A lone tryptophan sits on a helix of the bacterial ribonuclease VapC, within a site where leucines and phenylalanines lie among charged and polar side chains. This site is the target for a 74-residue minibinder.

Target sequence: MTFVDSGAFIALWVAQDGQHDAATRALAALKDEGARLCTSNFVVDEAVTFVGRRAGAAFAAERARNILDSQAMTMLRPDAEDERAALTLYEKYADQGVGFTDAVSFALMRRHRIKRAFTFDRHFAQAGFTLFP

Starting binder: MKLSPEEKKKYVELIKKNGFKELEEDVYYYIDEEKLIVFGFFRNRLYRFKQKKPKKFDAKQIVIEALLFGEEVN

Here is the predicted structure of the unmutated complex.
Amino acid sequence: MTFVDSGAFIALWVAQDGQHDAATRALAALKDEGARLCTSNFVVDEAVTFVGRRAGAAFAAERARNILDSQAMTMLRPDAEDERAALTLYEKYADQGVGFTDAVSFALMRRHRIKRAFTFDRHFAQAGFTLFP
Amino acid sequence: MKLSPEEKKKYVELIKKNGFKELEEDVYYYIDEEKLIVFGFFRNRLYRFKQKKPKKFDAKQIVIEALLFGEEVN
């Protein structure tokens, strides 16, 4: 199970993103190994908002609809316990610039025993997760 | 499951027979007023992706969406 972070979606969806080629190669490699993918509604919020400003709302909405309708990608939605754990993690990493979306991701990954993230953000390594690529 | 070259050829023939067009090497699509369906051969496995008809036809993004959300055909 691999957790897909906002930076990975942005790199895939925005062709001029500096990580576009790396993200495309990483996605191909994940498919080749048969990796199962998940994300969160907080990641979707962050990625869609960013992509909407860069590539237009209609394009971003189509991308979000594909995530929401997917049977191949699991949507993790935090419950109240996850939100409280995320706040604790947010405070723990605040001096390192970790955002709340990342803190929610860390809480969800811990509860679901997900060890690997598809991301370019070093904060996931600092939180004890394996980066992919 | 991983396809032999012969199995892949049979799938390609069936896909084309059902009115799919080639988007790029190993990627086939069908589009009508309501939907887009994509078949992709990827590392000798066949994937299928379906979404609502996109507002704009974008070949690169169709491939990326099929990789993200395509389900392996068994």

Every structure here is predicted, and every verdict on binding is computed from those structures rather than measured. Each candidate carries one or more swaps in the binder and is compared with the working design, the best one so far.

Q: Binder Phe49, on a strand, rests against target Asn66. What does Phe49Asn do?

A: It brings a large predicted loss, and the model cannot place the binder with confidence. The broad ring probably supplies packing, against the target or within the binder, that a small amide cannot. The starting binder remains the working design.

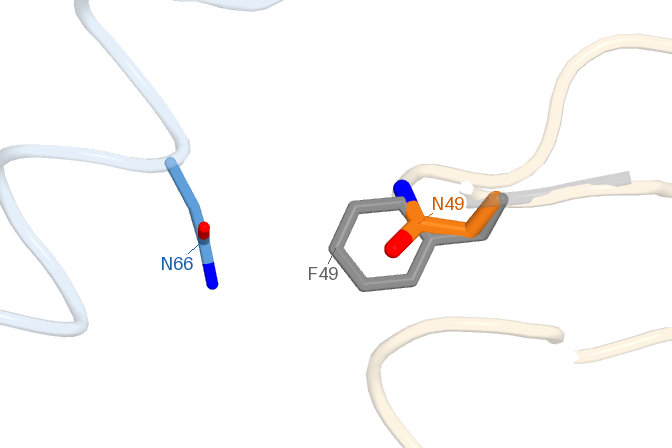
Phe49Asn overlaid on the earlier pose near target Asn66, with the old side chain gray, the new one orange and target residues blue. Each close-up shows one of several predicted models, with close polar atoms joined by dashes; only those that persist from model to model count as bonds in the text.

Q: On the binder's second helix, Leu67 packs against target Leu27 and Lys31, while Phe69 meets target Asn66, Ile67, Ser70 and Met73. How do Leu67Arg and Phe69Tyr fare together?

A: This candidate is far less likely to bind, by the model, and has no reliable pose. Arginine brings positive charge toward Lys31, and tyrosine adds a hydroxyl to a partly greasy patch. Either could be responsible, and both are dropped.

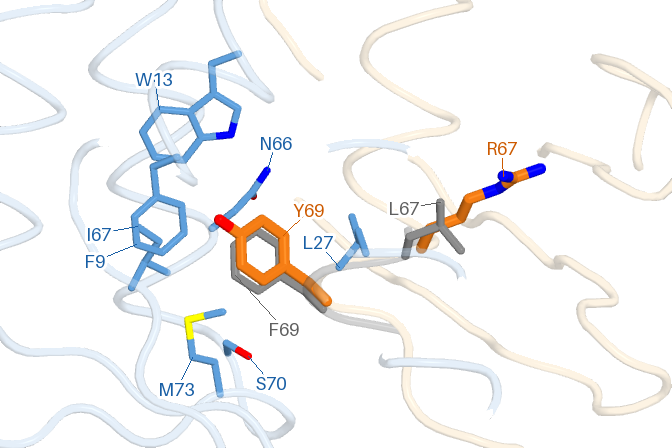
Leu67Arg and Phe69Tyr overlaid on the earlier pose, near target Leu27, Ile67 and Met73.

Q: Binder Phe42 only grazes target Asp32, and binder Glu71 brushes target Gln71 and Ala72. What follows from Phe42His with Glu71Gly?

A: The pair is expected to reduce affinity sharply, and no dependable complex emerges. Such light contacts hardly explain this. Both positions lie on strands, so the flexibility of glycine or the polarity of histidine may unsettle the binder itself.

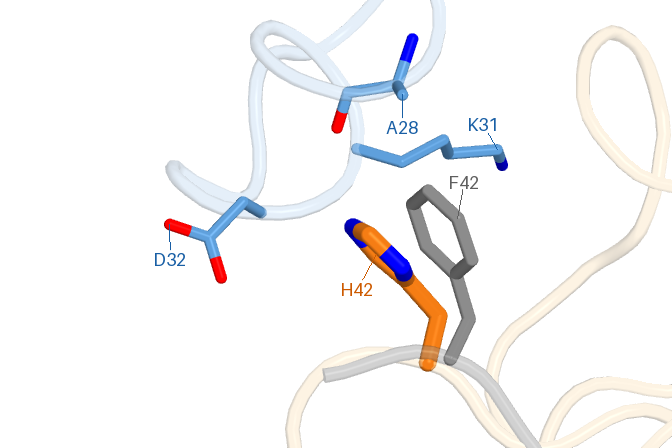
Phe42His overlaid on the earlier pose, beside target Ala28, Lys31 and Asp32.

Q: Binder Ile64 leans on target Leu12. Its neighbor Glu65 hydrogen-bonds to target Trp13 and Asn66 and forms a salt bridge with target Arg63. What if Ile64Tyr and Glu65Tyr join Phe42Trp, at the edge by target Asp32?

A: A large loss is predicted, with the binder's placement uncertain. The bigger rings may crowd the interface, though no single swap can be blamed.

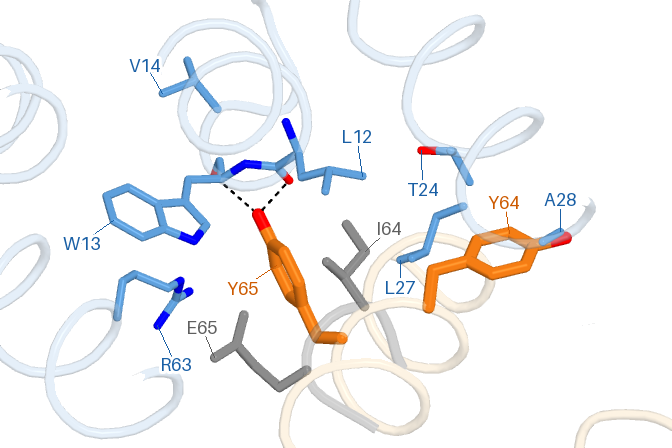
Ile64Tyr and Glu65Tyr near target Leu12, Trp13 and Arg63.

Q: Binder Pro54 skims target Glu62, and binder Gln61 hydrogen-bonds to the backbone of target Leu12 while touching target Phe59. How does Pro54Ser with Gln61Asp and Leu67Phe, beside target Leu27 and Lys31, compare?

A: By the model, binding becomes much less likely, and no trustworthy pose appears. Aspartate cannot donate glutamine's hydrogen bond, but a loosened loop or the ring at 67 could also matter. The working design stands.

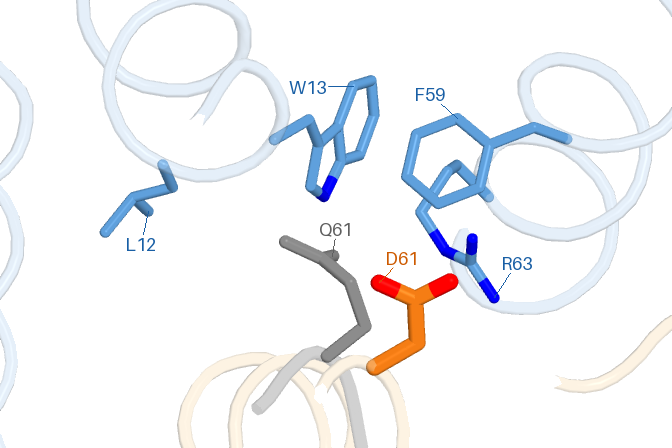
Gln61Asp overlaid on the earlier pose, near target Leu12, Trp13 and Phe59.

Q: Binder Phe42 and Glu71 still make only glancing contact, with target Asp32 and with target Gln71 and Ala72 respectively. What about Phe42Ile with Glu71Gln?

A: These swaps are expected to enhance affinity, and the candidate becomes the working design. Ile42 packs against target Lys31 and Asp32, and the new glutamine settles against target Gln71 and Ala72. Branched isoleucine suits a strand and may fit more snugly, though the credit cannot be divided.

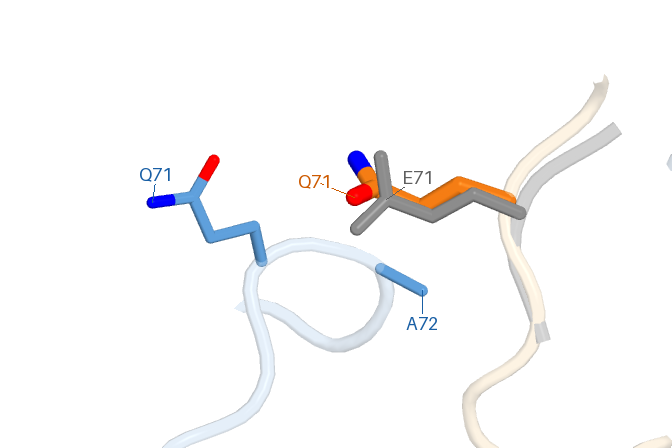
Glu71Gln beside target Gln71 and Ala72.

Q: Binder Leu68 sits among target Phe9, Leu12 and Leu27, and binder Phe69 covers the patch around target Ile67 and Met73. Where do Leu68Met and Phe69Ala lead?

A: They lead to a large predicted loss and are discarded. Met68 keeps leucine's partners and adds target Ile67, but Ala69 packs only against target Asn66, with a backbone hydrogen bond to target Ser70. Elsewhere a salt bridge appears, while binder Tyr47, Lys55 and Gln61 lose contacts. Uncovering the hydrophobic patch is a plausible cause.

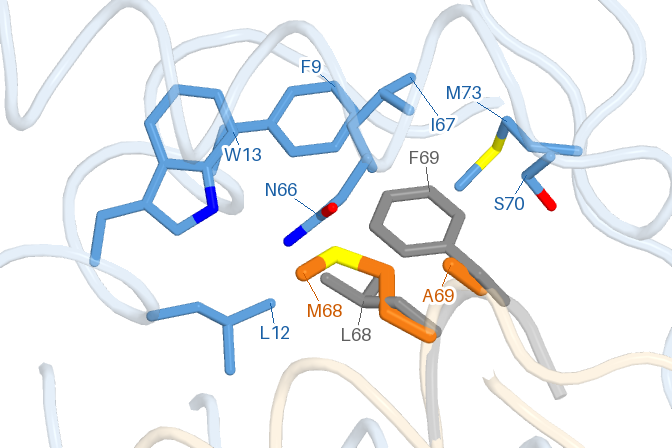
Leu68Met and Phe69Ala near target Phe9, Leu12, Ile67 and Met73.

Q: Binder Lys55, in a loop, hydrogen-bonds through its backbone to target Glu62. What comes of Lys55Glu?

A: The candidate is more likely to bind, by the model, and takes over as the working design. The backbone bond survives, but Glu55 puts a negative charge near Glu62, and binder Ile42 slips off target Asp32. These contacts do not explain the gain.

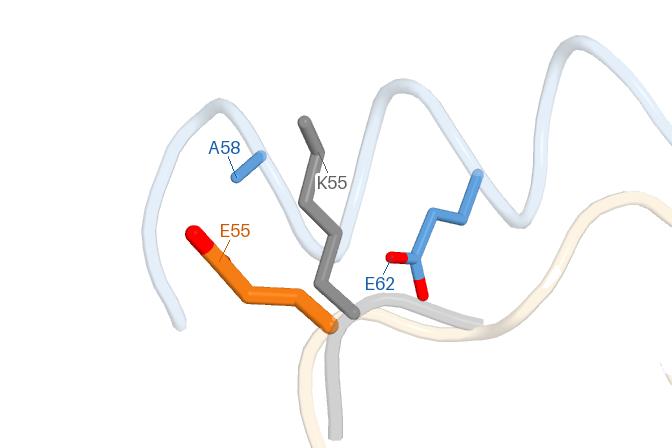
Lys55Glu beside target Ala58 and Glu62.

Q: Binder Gln61 bonds to the backbone of target Leu12, and binder Leu68 nestles against target Phe9, Leu12 and Leu27. What is the effect of Gln61Leu with Leu68Phe?

A: Affinity is expected to fall steeply, so neither is kept. Leu61 touches Leu12 without a hydrogen bond. Phe68 leaves Phe9 and Leu12, lying against target Leu27, Lys31 and Leu37, with a backbone bond to target Ser70. The missing polar anchor, an oversized ring, or both may be the cause.

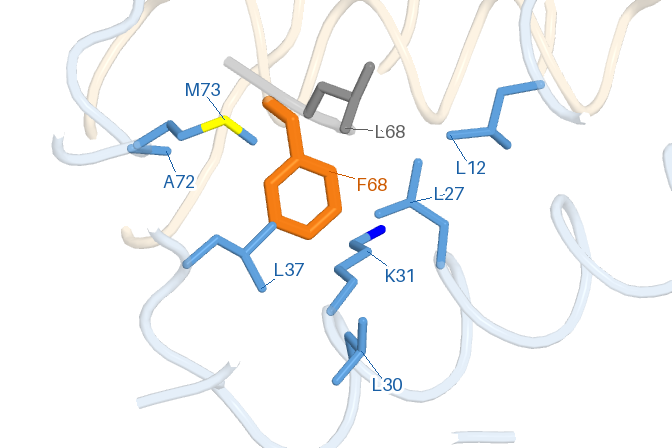
Leu68Phe among target Leu12, Leu27, Lys31 and Leu37.

Q: Binder Arg43, in a loop, touches target Asp32 and hydrogen-bonds to its backbone, while binder Ile64 rests on target Leu12. How do Arg43His and Ile64Phe perform?

A: The predicted loss is large, and the model finds no convincing placement. Like the earlier tyrosine, a ring at 64 may be too bulky, but neither was tested alone.

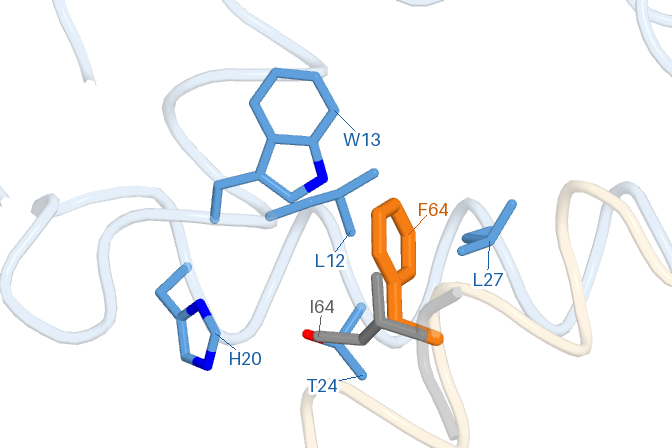
Ile64Phe overlaid on the earlier pose, near target Leu12, Trp13 and Leu27.

Q: Binder Gln51, on a strand, hydrogen-bonds to target Asn66, and binder Gln61 to the backbone of target Leu12. What happens with Gln51Tyr and Gln61Asp?

A: Binding is far less likely, by the model, and the pose is unresolved. Losing either amide could cost a hydrogen bond. Every candidate replacing Gln61 has fared badly, although always alongside other swaps.

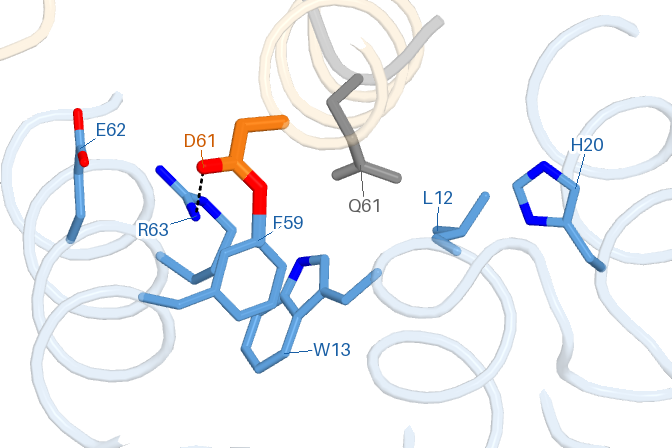
Gln61Asp near target Leu12, Phe59 and Glu62.

Q: Binder Arg43 holds target Asp32, binder Phe69 lies over target Asn66, Ile67, Ser70 and Met73, and binder Gln71 meets target Gln71 and Ala72. What do Arg43Asn, Phe69Leu and Gln71Glu do together?

A: They give a predicted gain and all pass into the working design. Each new residue keeps its predecessor's contacts, so 69 needs no aromatic ring. Binder Ile42 gains packing against target Ala28 and Asp32, and binder Arg45 bonds to the backbone of Asp32, though binder Leu68 loses target Leu12. Closer seating around Asp32 may explain the gain.

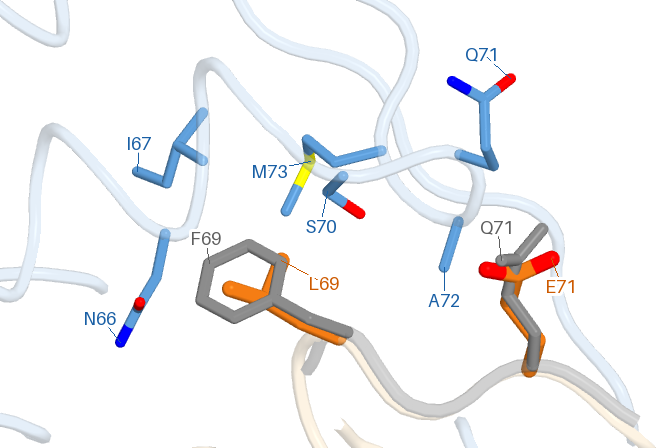
Phe69Leu and Gln71Glu near target Ile67, Gln71, Ala72 and Met73.

Q: Binder Glu55 touches target Glu62, bonding through its backbone and bringing like charges close. How does Glu55Arg compare?

A: Predicted affinity is about the same, and Glu55 stays. Arg55 keeps the backbone bond and packs against target Ala58 and Glu62. Charge appears to count for little here.

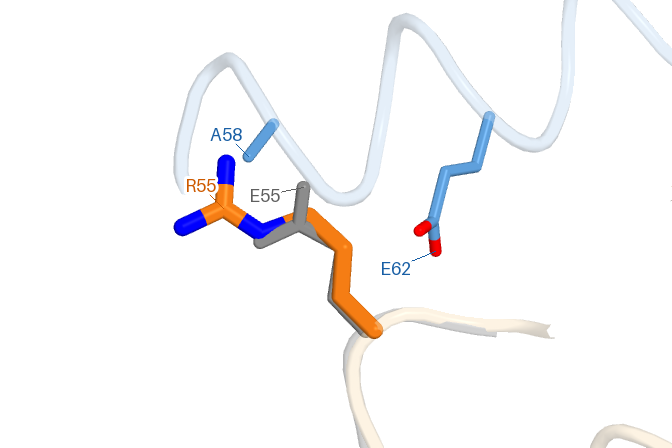
Glu55Arg beside target Ala58 and Glu62.

Q: Binder Arg45 hydrogen-bonds to the backbone of target Asp32, and binder Lys60 touches and hydrogen-bonds to target His20. What results from Arg45Asn with Lys60Ser?

A: The pair is expected to reduce affinity and is set aside. Neither new residue keeps steady contact with the target, and binder Asn43 shifts its bond from the backbone of Asp32 to the side chain. The shorter residues probably cannot reach across.

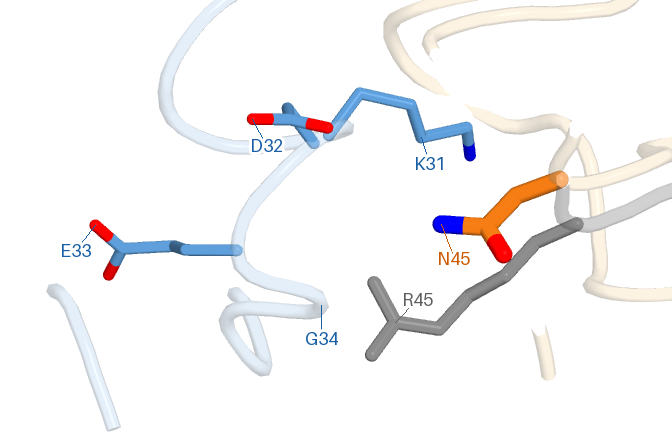
Arg45Asn near target Lys31, Asp32 and Gly34.

Q: Binder Ile42 packs against target Ala28, Lys31 and Asp32. What does Ile42Tyr do?

A: The result is a predicted loss, so isoleucine stays. Tyr42 touches only Lys31, while binder Arg45 loses its bond to Asp32 and binder Glu71 leaves target Ala72. This lone swap suggests that a compact aliphatic side chain fits better than a ring, consistent with the earlier candidates at 42.

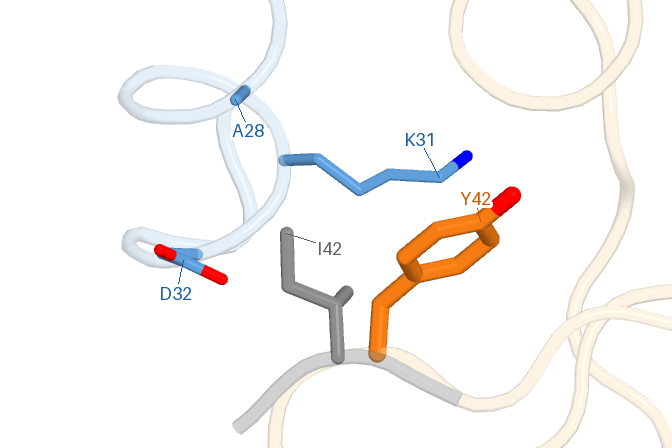
Ile42Tyr beside target Ala28, Lys31 and Asp32.

Q: Binder Glu55 lies against target Glu62, and binder Leu69 against target Asn66, Ile67, Ser70 and Met73. How do Glu55Asp and Leu69Met fare?

A: This candidate is less likely to bind, by the model, and is not kept. Asp55 retains the backbone bond but stops packing against Glu62, and Met69 loses Ser70. Binder Leu68 regains target Leu12, but binder Gln51 and Glu71 shed packing contacts. A looser fit from either swap may be responsible.

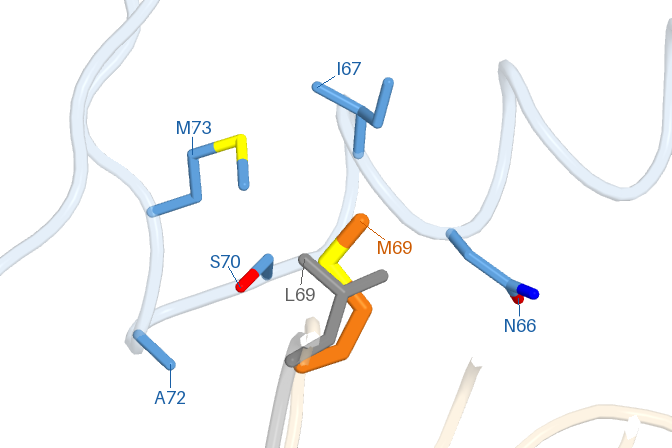
Leu69Met near target Asn66, Ile67, Ser70 and Met73.

Q: Binder Glu65 hydrogen-bonds to target Trp13 and Asn66 and pairs with the charge of target Arg63. What follows from Glu65Ala?

A: There is no clear predicted gain or loss, and the working design keeps Glu65. Ala65 merely brushes Asn66, and binder Arg45 loses its bond to target Asp32. The polar bonds may only repay the cost of stripping water from glutamate, leaving little net benefit.

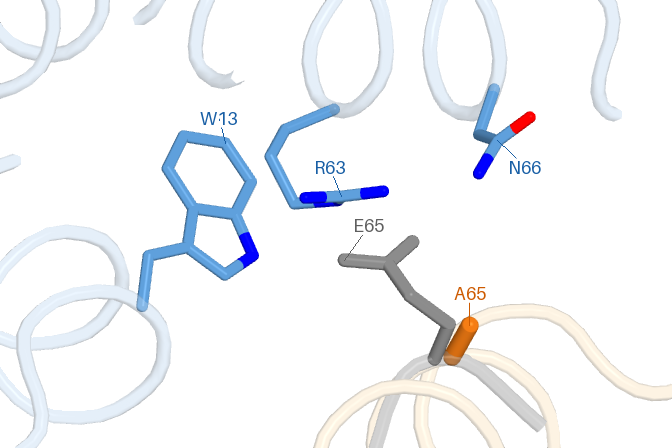
Glu65Ala near target Trp13, Arg63 and Asn66.

Q: Binder Glu55 still rests against target Glu62, bonded through its backbone. What does Glu55Lys, restoring the starting residue, do?

A: By the model, binding is about as likely as before, and Glu55 remains. Lys55 keeps the backbone bond. The earlier advantage of glutamate does not recur, so it may depend on the surrounding sequence.

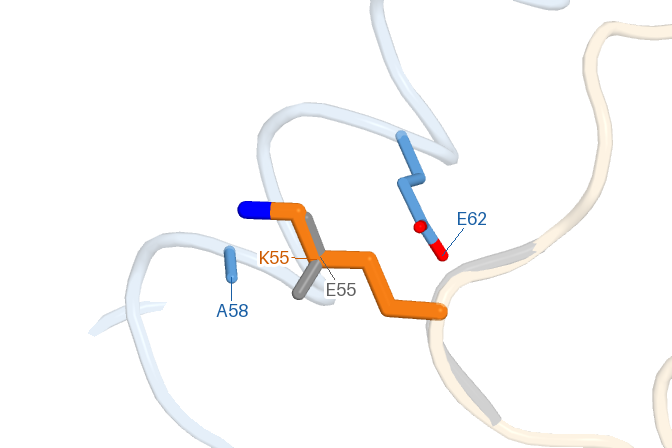
Glu55Lys beside target Ala58 and Glu62.

The best design overall carries Phe42Ile, Arg43Asn, Lys55Glu and Phe69Leu, with position 71 back at glutamate. Its interface is confidently modelled, and it is far more likely to bind than the starting binder, by the model.

Final binder: MKLSPEEKKKYVELIKKNGFKELEEDVYYYIDEEKLIVFGFINNRLYRFKQKKPEKFDAKQIVIEALLLGEEVN

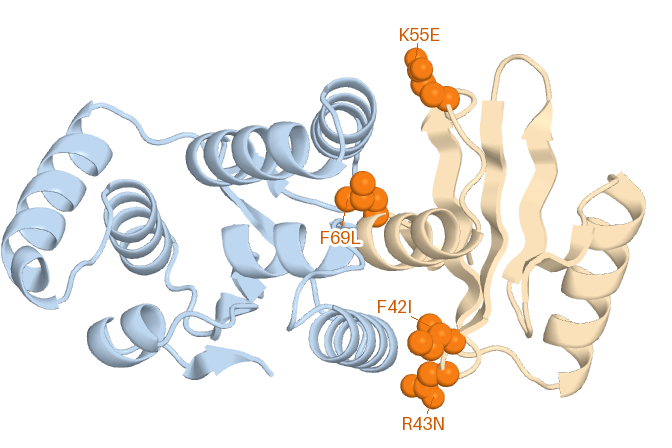
The whole final complex, with the target pale blue, the binder pale orange and side chains that differ from the start as orange spheres.

For this target, the predictions favor medium-sized hydrophobic side chains along the binder's second helix: Ile64 against target Leu12, Leu67 and Leu68 around target Leu27, and Leu69 over target Ile67 and Met73. On the strands, they favor compact Ile42 beside target Ala28, Lys31 and Asp32, and the ring of Phe49 against target Asn66.

Around this core, they favor keeping the amides of binder Asn43, Gln51 and Gln61, which bond to target Asp32, Asn66 and Leu12, and the reach of binder Arg45 and Lys60. Binder position 55 bonds through its backbone and accepts either charge, while position 65 tolerates alanine.

The clearest swaps to avoid are asparagine at binder position 49 and tyrosine at 42. Rings at 64, 67 or 68, arginine at 67, alanine at 69 and replacements for Gln61 also accompany large predicted losses, though only in combination with other swaps.